The target was an amidohydrolase from Mycobacteriaceae.

Target sequence: MTVGIGLAGVHVLRGRDEGDSFQQGYELGRRVVHLVEDGTSPQTACETMVWADQIGRGARYSRAEVQARTAGCLEAVSDVTER

Starting antibody Fv, numbered sequentially along each chain: VH: QVQLQQSGAELVKPGASVKLSCKASGYTFTSYNIYWVKQRPGQGLEWIGEIRMKRDSTNFNEKFKSKATLTVDKSSSTAYMQLSSLTSEDSAVYYCTRGGRRKYWGQGTLVTVSA VL: DIQMTQSPASLSVSVGETVTITCRASENIFNFLAWYQQKQGKSPQLLVYAAHSLADGVPSRFSGSGSGTQYSLKINSLQSEDFGSYYCQHYFRSERTFGGGTKLEIK

Backbone model:
């Protein structure tokens, strides 16, 4: 039922190894620690960073991949701010 | 309600110093950085520097490093900016503002440097 | 330091028109971009944060967009209370550089 564009675009973006998603999110989280220390909530900082990174890569991540990246980002922020 | 209440207008002579205050209320003062912004009449906004509450340090726009001194009194939830060696170029409105997502601003303090 | 280039410097427009103001950053700021409105004699008020999220109480005729180094503020169906100055600001790094501003005047 998927007509043309859906097959190529969807298959390339969906089904990627989600194991890397958490680690990639973790690396993003290190880059926003200063915003959290400035008073931005970890959730807001991480959601913004993950979204901007997806756009910058020209990617369309699945919901699960976005969630894993956000979780990795939150973990990195927690590791630095909570010790 | 988050509020940043700034001190009143200042009329000062060239060469003098002035110390502006910014009293915070309605939130946990030490959870957010405070930064300062300059706006000369009819001009845009210019970032001066910040007090980093968690680091107990300051960070400045290089342009203002020798002009401004930023301090804080945590017991009174008040931030201060001292401007030294005033010239007519320092005549401006000075705002304090809080970090974080909401980006609250004080009402501004007019400083006029006049002979 | 990240430089913010804002355009246009001024606009003369009528109530009901649609306005777009643009802001370019010298490097990727990852959507950590705010828009402020400043009415004459008042402090700046936050309109948009995170490039496209409206601050509380801001009318839906305002919208932010963009990513990377290119960002825009759009005002649909301009109202008389929308006249004033507009500034973008990044907050991706510790220095909080502002754009040069856009003065929006009634034609």
């Amino acid at each position: 039922m998927t007509v043309g564009i859906g097959l190529a675009g969807v298959h390339v973006l969906r089904g990627r190894d989600e194991g890397d998603s958490f680690q990639q999110g973790y690396e993003l989280g290190r880059r926003v620690v200063h915003l959290v220390e400035d008073g931005t909530s970890p959730q807001t900082a991480c959601e913004t960073m993950v979204w901007a990174d997806q756009i910058g890569r020209g990617a369309r991540y699945s919901r699960a991949e976005v969630q894993a990246r956000t979780a990795g980002c939150l973990e990195a922020v927690s590791d630095v701010t909570e010790r | 309600q988050v509020q940043l209440q700034q001190s009143g207008a200042e009329l000062v002579k060239p060469g003098a110093s002035v110390k502006l205050s910014c009293k915070a209320s309605g939130y946990t003062f030490t959870s957010y950085n405070i930064y300062w912004v300059k706006q000369r009449p009819g001009q845009g906004l210019e970032w001066i520097g910040e007090i980093r509450m968690k680091r107990d340090s300051t960070n400045f726009n290089e342009k203002f490093k020798s002009k401004a001194t930023l301090t804080v009194d945590k017991s009174s939830s008040t931030a201060y900016m001292q401007l030294s060696s005033l010239t007519s170029e320092d005549s401006a409105v000075y705002y304090c503002t809080r970090g974080g997502r909401r980006k609250y601003w004080g009402q501004g303090t007019l400083v006029t440097v006049s002979a | 330091d990240i430089q913010m280039t804002q355009s246009p410097a001024s606009l003369s427009v009528s109530v009901g028109e649609t306005v777009t103001i643009t802001c370019r950053a010298s490097e990727n700021i990852f959507n950590f971009l705010a828009w402020y409105q400043q009415k004459q004699g008042k402090s700046p008020q936050l309109l948009v944060y995170a490039a496209h999220s409206l601050a509380d109480g801001v009318p839906s005729r305002f919208s932010g967009s963009g990513s990377g180094t290119q960002y825009s503020l759009k005002i649909n169906s301009l109202q008389s209370e929308d006249f004033g100055s507009y500034y973008c600001q990044h907050y991706f790094r510790s220095e909080r550089t502002f754009g040069g501003g856009t003065k929006l005047e009634i034609k």

All structures and binding outcomes here were computed, with the outcomes estimated from predicted interface scores, and none was measured.

The first mutant changed heavy-chain glycine 99 to lysine and was inferior to the starting design by the score. Gly99, in CDR-H3, had only grazed the target's Asp38, and with lysine the complex could not be modelled reliably. A positive charge might seem to suit an aspartate, but the loop may have needed glycine's small size or backbone freedom.

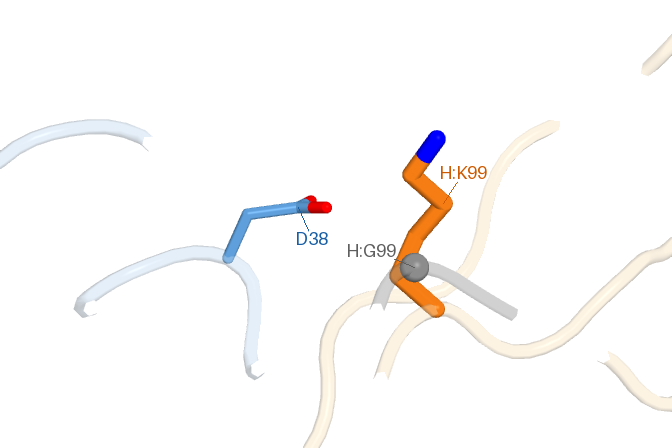
Heavy-chain glycine 99 to lysine, laid onto the earlier pose beside target Asp38, with the old residue gray, the new one orange and the target blue. Only one of the repeated predictions is pictured each time, with dashes for its possible hydrogen bonds; the discussion ignores those that don't recur across predictions.

Mutating light-chain phenylalanine 32 to tryptophan also gave an inferior score. In CDR-L1, Phe32 had rested against a largely hydrophobic patch formed by the target's Val32, Leu35, Ala45, Thr48 and Met49. Tryptophan gave up Val32 and Met49, and light-chain Phe30 lost the target's Arg31. The larger ring probably fitted the patch less closely.

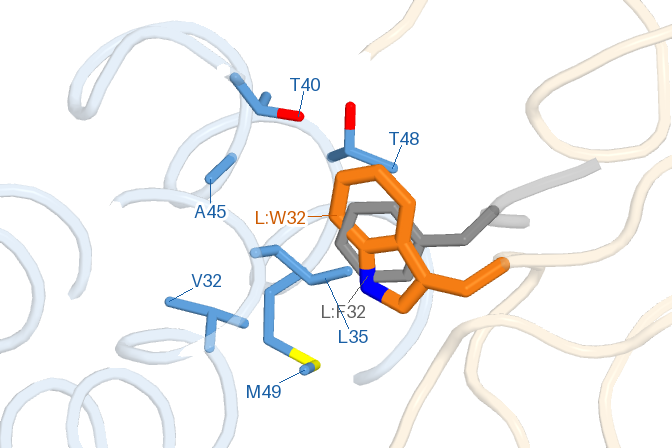
Light-chain phenylalanine 32 to tryptophan, with target Val32, Leu35, Thr40, Ala45, Thr48 and Met49.

Light-chain glutamate in place of phenylalanine 30 was far inferior to the starting design. This CDR-L1 ring had lain against the target's Arg31, Met49 and Ala52, whereas the mutant had no dependable placement. Glutamate could in principle pair with arginine, but it was probably a poor substitute against the nonpolar methionine and alanine.

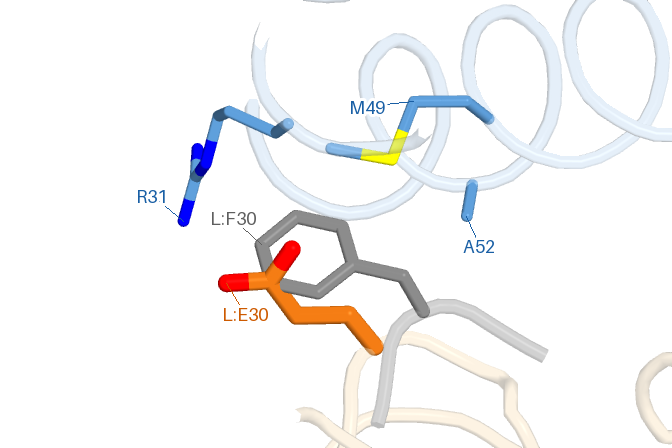
Light-chain phenylalanine 30 to glutamate, laid onto the earlier pose near target Arg31, Met49 and Ala52.

The score was also far inferior when light-chain phenylalanine 32 became isoleucine. The prediction no longer settled on a binding arrangement, although the side chain was still hydrophobic. Together with the tryptophan result, this suggested that the patch around the target's Leu35 and Met49 favored the particular size and flat shape of a phenyl ring.

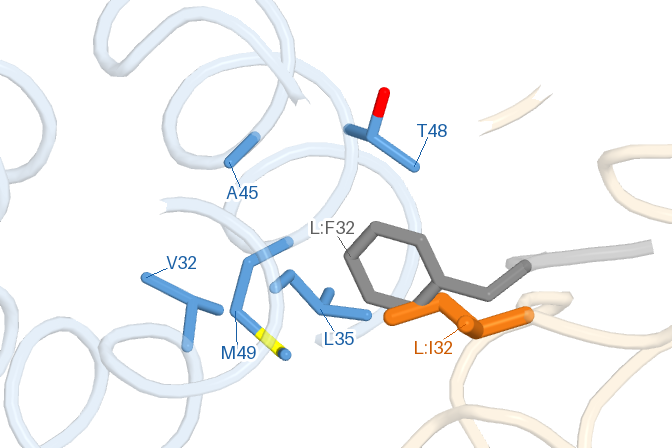
Light-chain phenylalanine 32 to isoleucine, with target Val32, Leu35, Ala45, Thr48 and Met49.

Changing light-chain arginine 96 to tyrosine produced a far inferior mutant. Arg96 had reached from CDR-L3 to form a salt bridge with the target's Asp38. Neutral tyrosine could not supply that pairing, and the mutant's position on the target was uncertain. Either the lost charge or the rigid ring could have been responsible.

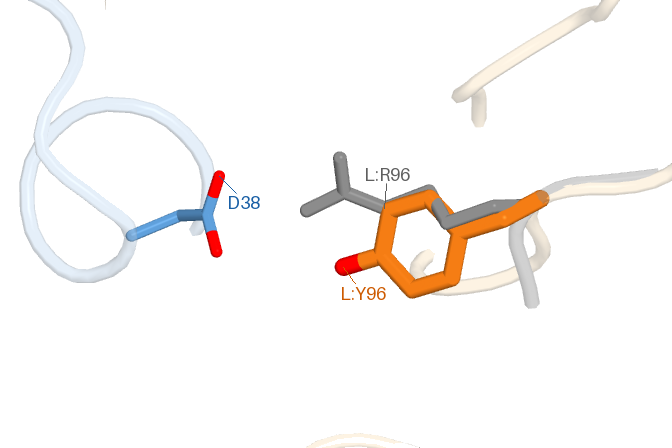
Light-chain arginine 96 to tyrosine, laid onto the earlier pose with target Asp38.

Heavy-chain glycine 99 to tyrosine was far inferior by the score. As with lysine, a glancing contact with the target's Asp38 gave way to an unreliable model. Neighboring heavy-chain Gly100 had hydrogen-bonded to Asp38 through its backbone, so a large side chain at position 99 may have crowded that close approach.

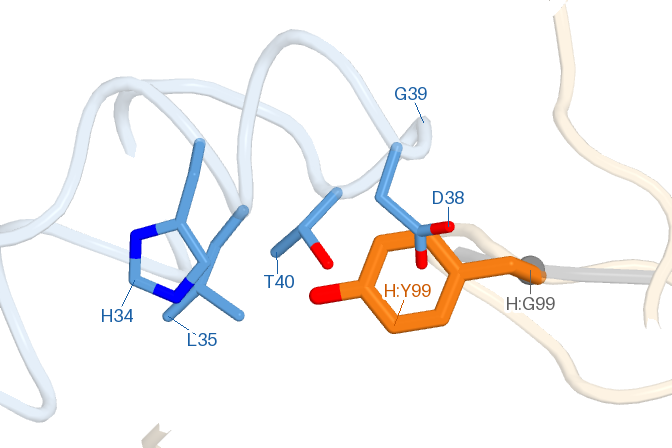
Heavy-chain glycine 99 to tyrosine, laid onto the earlier pose among target His34, Leu35, Asp38, Gly39 and Thr40.

With heavy-chain glutamate 50 mutated to arginine, the design was again far inferior. Glu50, in CDR-H2, had sat near the target's Asp38, an apparently unfavorable meeting of negative charges. Yet reversing the charge left no convincing complex. The contacts did not explain this, though arginine may have been too long or too close to light-chain Arg96.

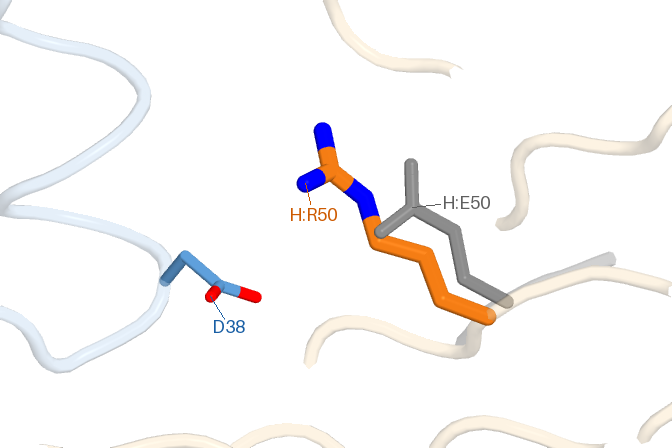
Heavy-chain glutamate 50 to arginine, laid onto the earlier pose with target Asp38.

Light-chain alanine 51 to phenylalanine was far superior by the score and became the best design so far. Alanine had made no consistent contact from CDR-L2, but the ring lay against the target's Ala52, Ile55 and Gly56. Small residues such as alanine and glycine leave a helix surface open to a flat ring, which probably explained the fit.

The effects spread to the heavy chain, where Tyr35 gained packing against the target's Asp38, Lys54 a hydrogen bond to the target's Val36 backbone, and Arg101 a backbone hydrogen bond with the target's Thr40. In exchange, light-chain Phe30 left the target's Met49 and Ala52, and light-chain Phe32 left the target's Thr48. Subsequent mutants all started from a design carrying Phe51.

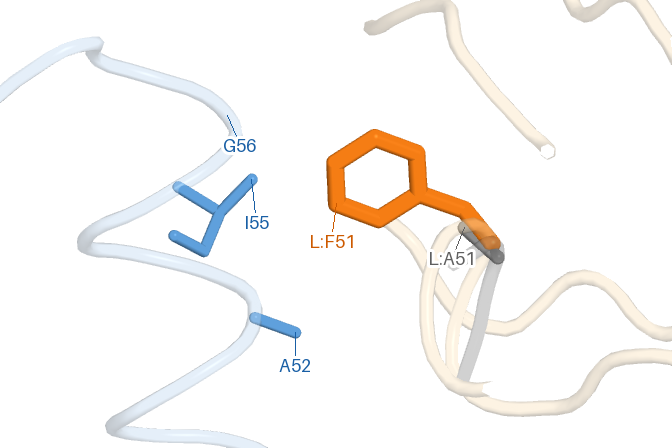
Light-chain alanine 51 to phenylalanine, with the old binder laid onto the new pose at target Ala52, Ile55 and Gly56.

Mutating light-chain arginine 93 to histidine gave a score far inferior to that of the best design so far. This CDR-L3 arginine had only brushed the target's His34, yet the mutant could not be placed with confidence. So slight a contact did not account for the result.

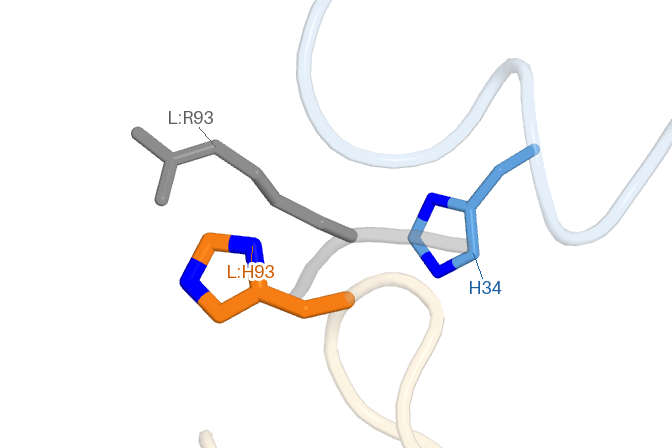
Light-chain arginine 93 to histidine, with target His34.

The mutant with heavy-chain lysine 54 changed to isoleucine proved far inferior. From CDR-H2, lysine had hydrogen-bonded to the backbone of the target's Val36 and leaned against its Glu37. Isoleucine merely skimmed the target's Glu37 and Val80, and the antibody bound in a different orientation in the model. The long, positively charged donor had probably helped anchor this acidic helix end.

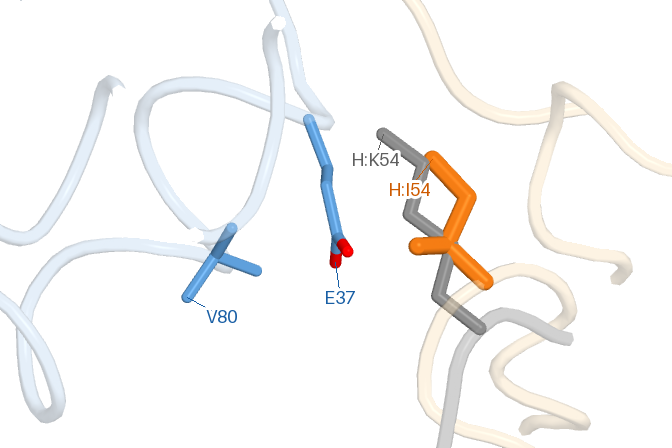
Heavy-chain lysine 54 to isoleucine, with the old binder laid onto the new pose near target Glu37 and Val80.

Light-chain phenylalanine 51 to serine was likewise far inferior. The ring's packing on the target's Ala52, Ile55 and Gly56 shrank to a faint touch on its Trp51. Light-chain Phe30 and Phe32 recovered their earlier contacts, while heavy-chain Lys54 and Arg101 lost their new hydrogen bonds. This near reversal supported the idea that the ring influenced how the whole antibody sat.

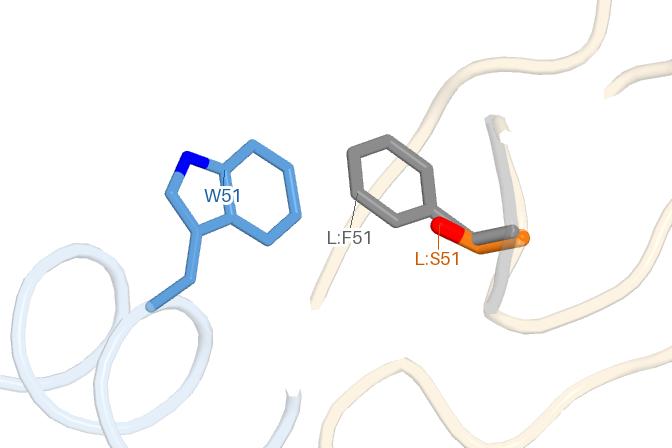
Light-chain phenylalanine 51 to serine, with the old binder laid onto the new pose beside target Trp51.

Replacing heavy-chain arginine 101 with tyrosine left the score far inferior. The CDR-H3 backbone kept its hydrogen bond with the target's Thr40, and the ring added packing on the target's Thr40 and Thr44. Elsewhere, light-chain Phe30 and Phe92 gained the target's Met49, and light-chain Phe32 traded the target's Arg31 for Thr48. However, heavy-chain Lys54 lost its hydrogen bond, and light-chain Tyr49 came off the target's Thr48. The added packing apparently did not compensate for this rearrangement or the lost charge.

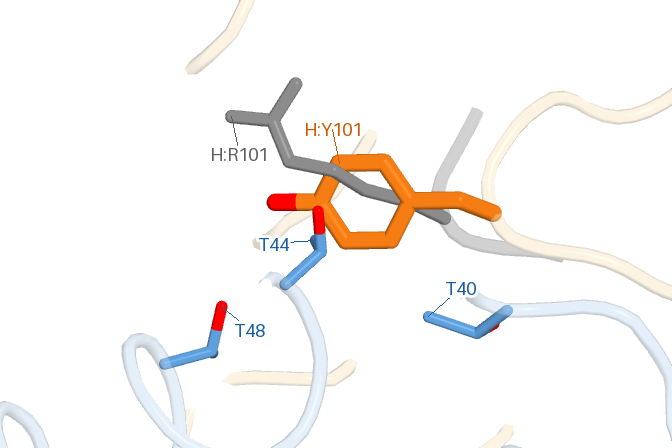
Heavy-chain arginine 101 to tyrosine, with target Thr40, Thr44 and Thr48.

When light-chain phenylalanine 51 became tryptophan, the mutant was far inferior to the best design so far. No trustworthy arrangement replaced the packing on the target's Ala52, Ile55 and Gly56. Alanine and serine had seemed too small for this surface, and tryptophan was probably too large.

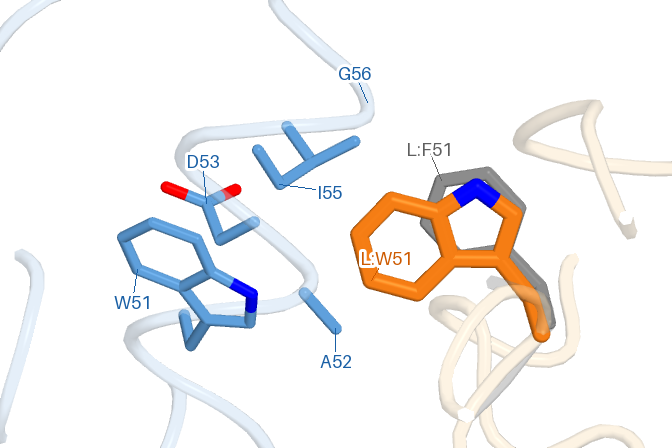
Light-chain phenylalanine 51 to tryptophan, laid onto the earlier pose along target Trp51, Ala52, Asp53, Ile55 and Gly56.

Heavy-chain arginine 55 to tyrosine was far inferior by the score. The CDR-H2 arginine had formed a salt bridge with the target's Glu37, whereas tyrosine rested on the target's Val80 and the antibody shifted. Glu37 found new partners in heavy-chain Asn33 and Arg52, but also came near negatively charged heavy-chain Glu50. Meanwhile, Asn33 lost its packing and backbone pairing with the target's Asp38, and heavy-chain Tyr32 left the target's Gly39. The original salt bridge had probably kept these loops aligned.

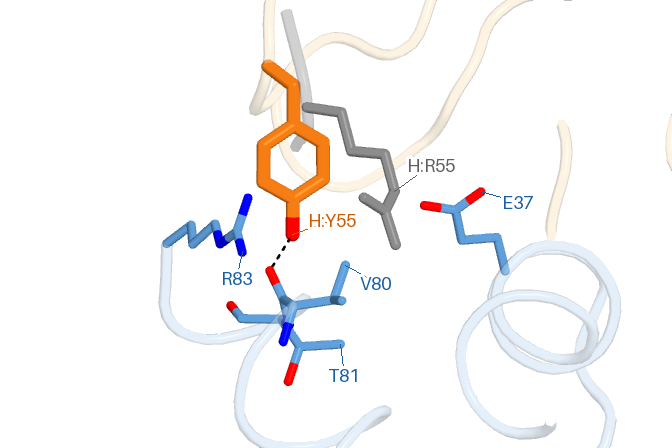
Heavy-chain arginine 55 to tyrosine, with the old binder laid onto the new pose near target Glu37, Val80, Thr81 and Arg83.

A far inferior score followed the mutation of heavy-chain tyrosine 35 to tryptophan. Tyr35, in CDR-H1, had both touched and hydrogen-bonded to the target's Asp38, while the mutant yielded no reliable complex. Tryptophan is bulkier and holds its hydrogen-bond donor in a different place, so it probably could not reproduce the hydroxyl's geometry.

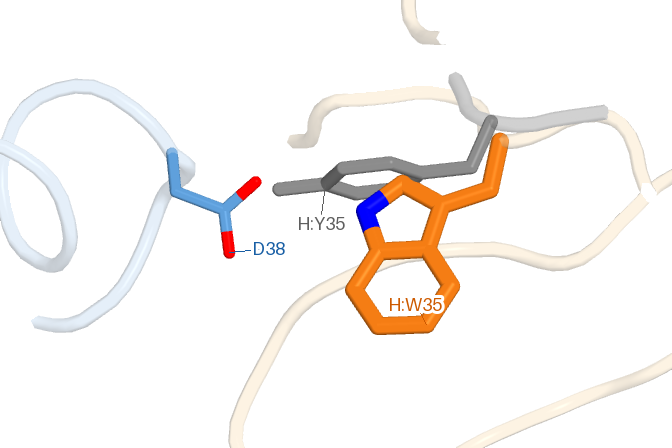
Heavy-chain tyrosine 35 to tryptophan, laid onto the earlier pose with target Asp38.

Light-chain asparagine 31 to isoleucine also came out far inferior. The CDR-L1 asparagine had lightly touched the target's Met49, Ala52 and Asp53, and isoleucine packed more firmly on the first two. However, light-chain Ala50 lost the target's Met49, and light-chain Phe92 lost its Arg31. The branched side chain may have improved its own packing at its neighbors' expense.

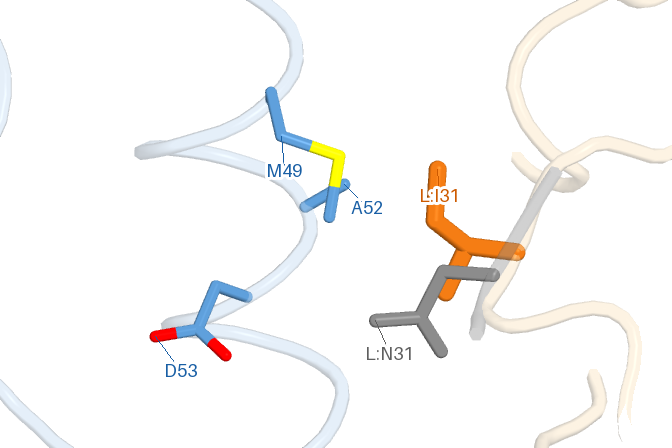
Light-chain asparagine 31 to isoleucine, with target Met49, Ala52 and Asp53.

Changing light-chain phenylalanine 92 to aspartate was superior by the score, making this mutant the best design so far. In CDR-L3, Phe92 had packed against the target's Arg31 and made a backbone hydrogen bond with its His34. Aspartate instead formed a salt bridge with Arg31, probably a better match for that positive side chain. The gain came even though light-chain Arg93 now lay near the similarly charged Arg31, and light-chain Arg96 lost its salt bridge with the target's Asp38. That bridge was therefore dispensable in this setting.

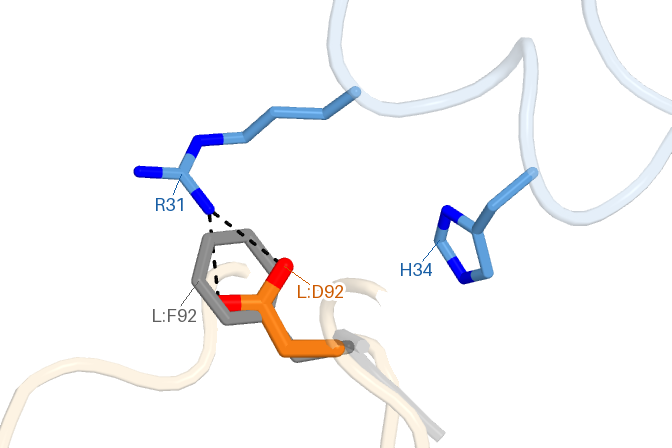
Light-chain phenylalanine 92 to aspartate, with target Arg31 and His34.

Light-chain histidine 52 to phenylalanine, made with Phe51 and Asp92 in place, was far inferior to the best design so far. From CDR-L2, histidine had nestled against the target's Trp51 and Ile55, but phenylalanine kept only a marginal contact with Trp51. Despite the hydrophobic surroundings, the smaller, polar ring apparently fitted better.

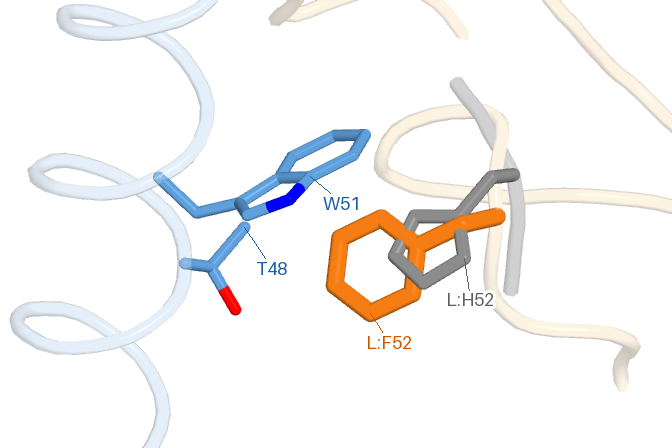
Light-chain histidine 52 to phenylalanine, with the old binder laid onto the new pose near target Thr48 and Trp51.

The best design overall carried two light-chain mutations, alanine 51 to phenylalanine and phenylalanine 92 to aspartate. It was far superior to the start by the score, and its interface was predicted with confidence.

Final design: VH: QVQLQQSGAELVKPGASVKLSCKASGYTFTSYNIYWVKQRPGQGLEWIGEIRMKRDSTNFNEKFKSKATLTVDKSSSTAYMQLSSLTSEDSAVYYCTRGGRRKYWGQGTLVTVSA VL: DIQMTQSPASLSVSVGETVTITCRASENIFNFLAWYQQKQGKSPQLLVYAFHSLADGVPSRFSGSGSGTQYSLKINSLQSEDFGSYYCQHYDRSERTFGGGTKLEIK

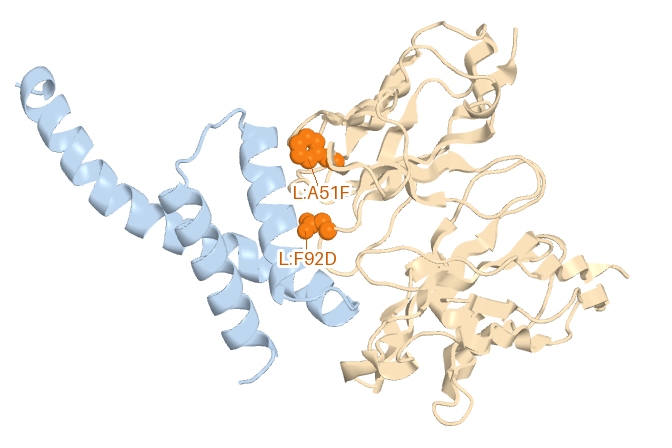
The final complex, with the target pale blue, the binder pale orange and the side chains that differ from the start as orange spheres.

The predictions favored a binder that met the target's acidic helix end with polar groups. The target's Asp38 received hydrogen bonds from heavy-chain Asn33, Tyr35 and the Gly100 backbone, plus a salt bridge from heavy-chain Lys103. Around the target's Val36 and Glu37, the long, positive heavy-chain Lys54 and Arg55 were preferred to the uncharged replacements tried, as was heavy-chain Arg101 by the target's Thr40.

On the light chain, the predictions favored closely fitted rings: Phe32 against the target's Val32, Leu35 and Met49, Phe51 over its Ala52, Ile55 and Gly56, and His52 beside its Trp51. The target's Arg31 was best served by an aspartate at light-chain position 92, with light-chain Phe30 kept aromatic.

They disfavored large side chains at heavy-chain Gly99, tryptophan in place of a well-seated ring, and extra hydrophobicity at light-chain positions 31 and 52. They also favored retaining heavy-chain Glu50 and light-chain Arg93 and Arg96, whose value was not evident from their final contacts alone.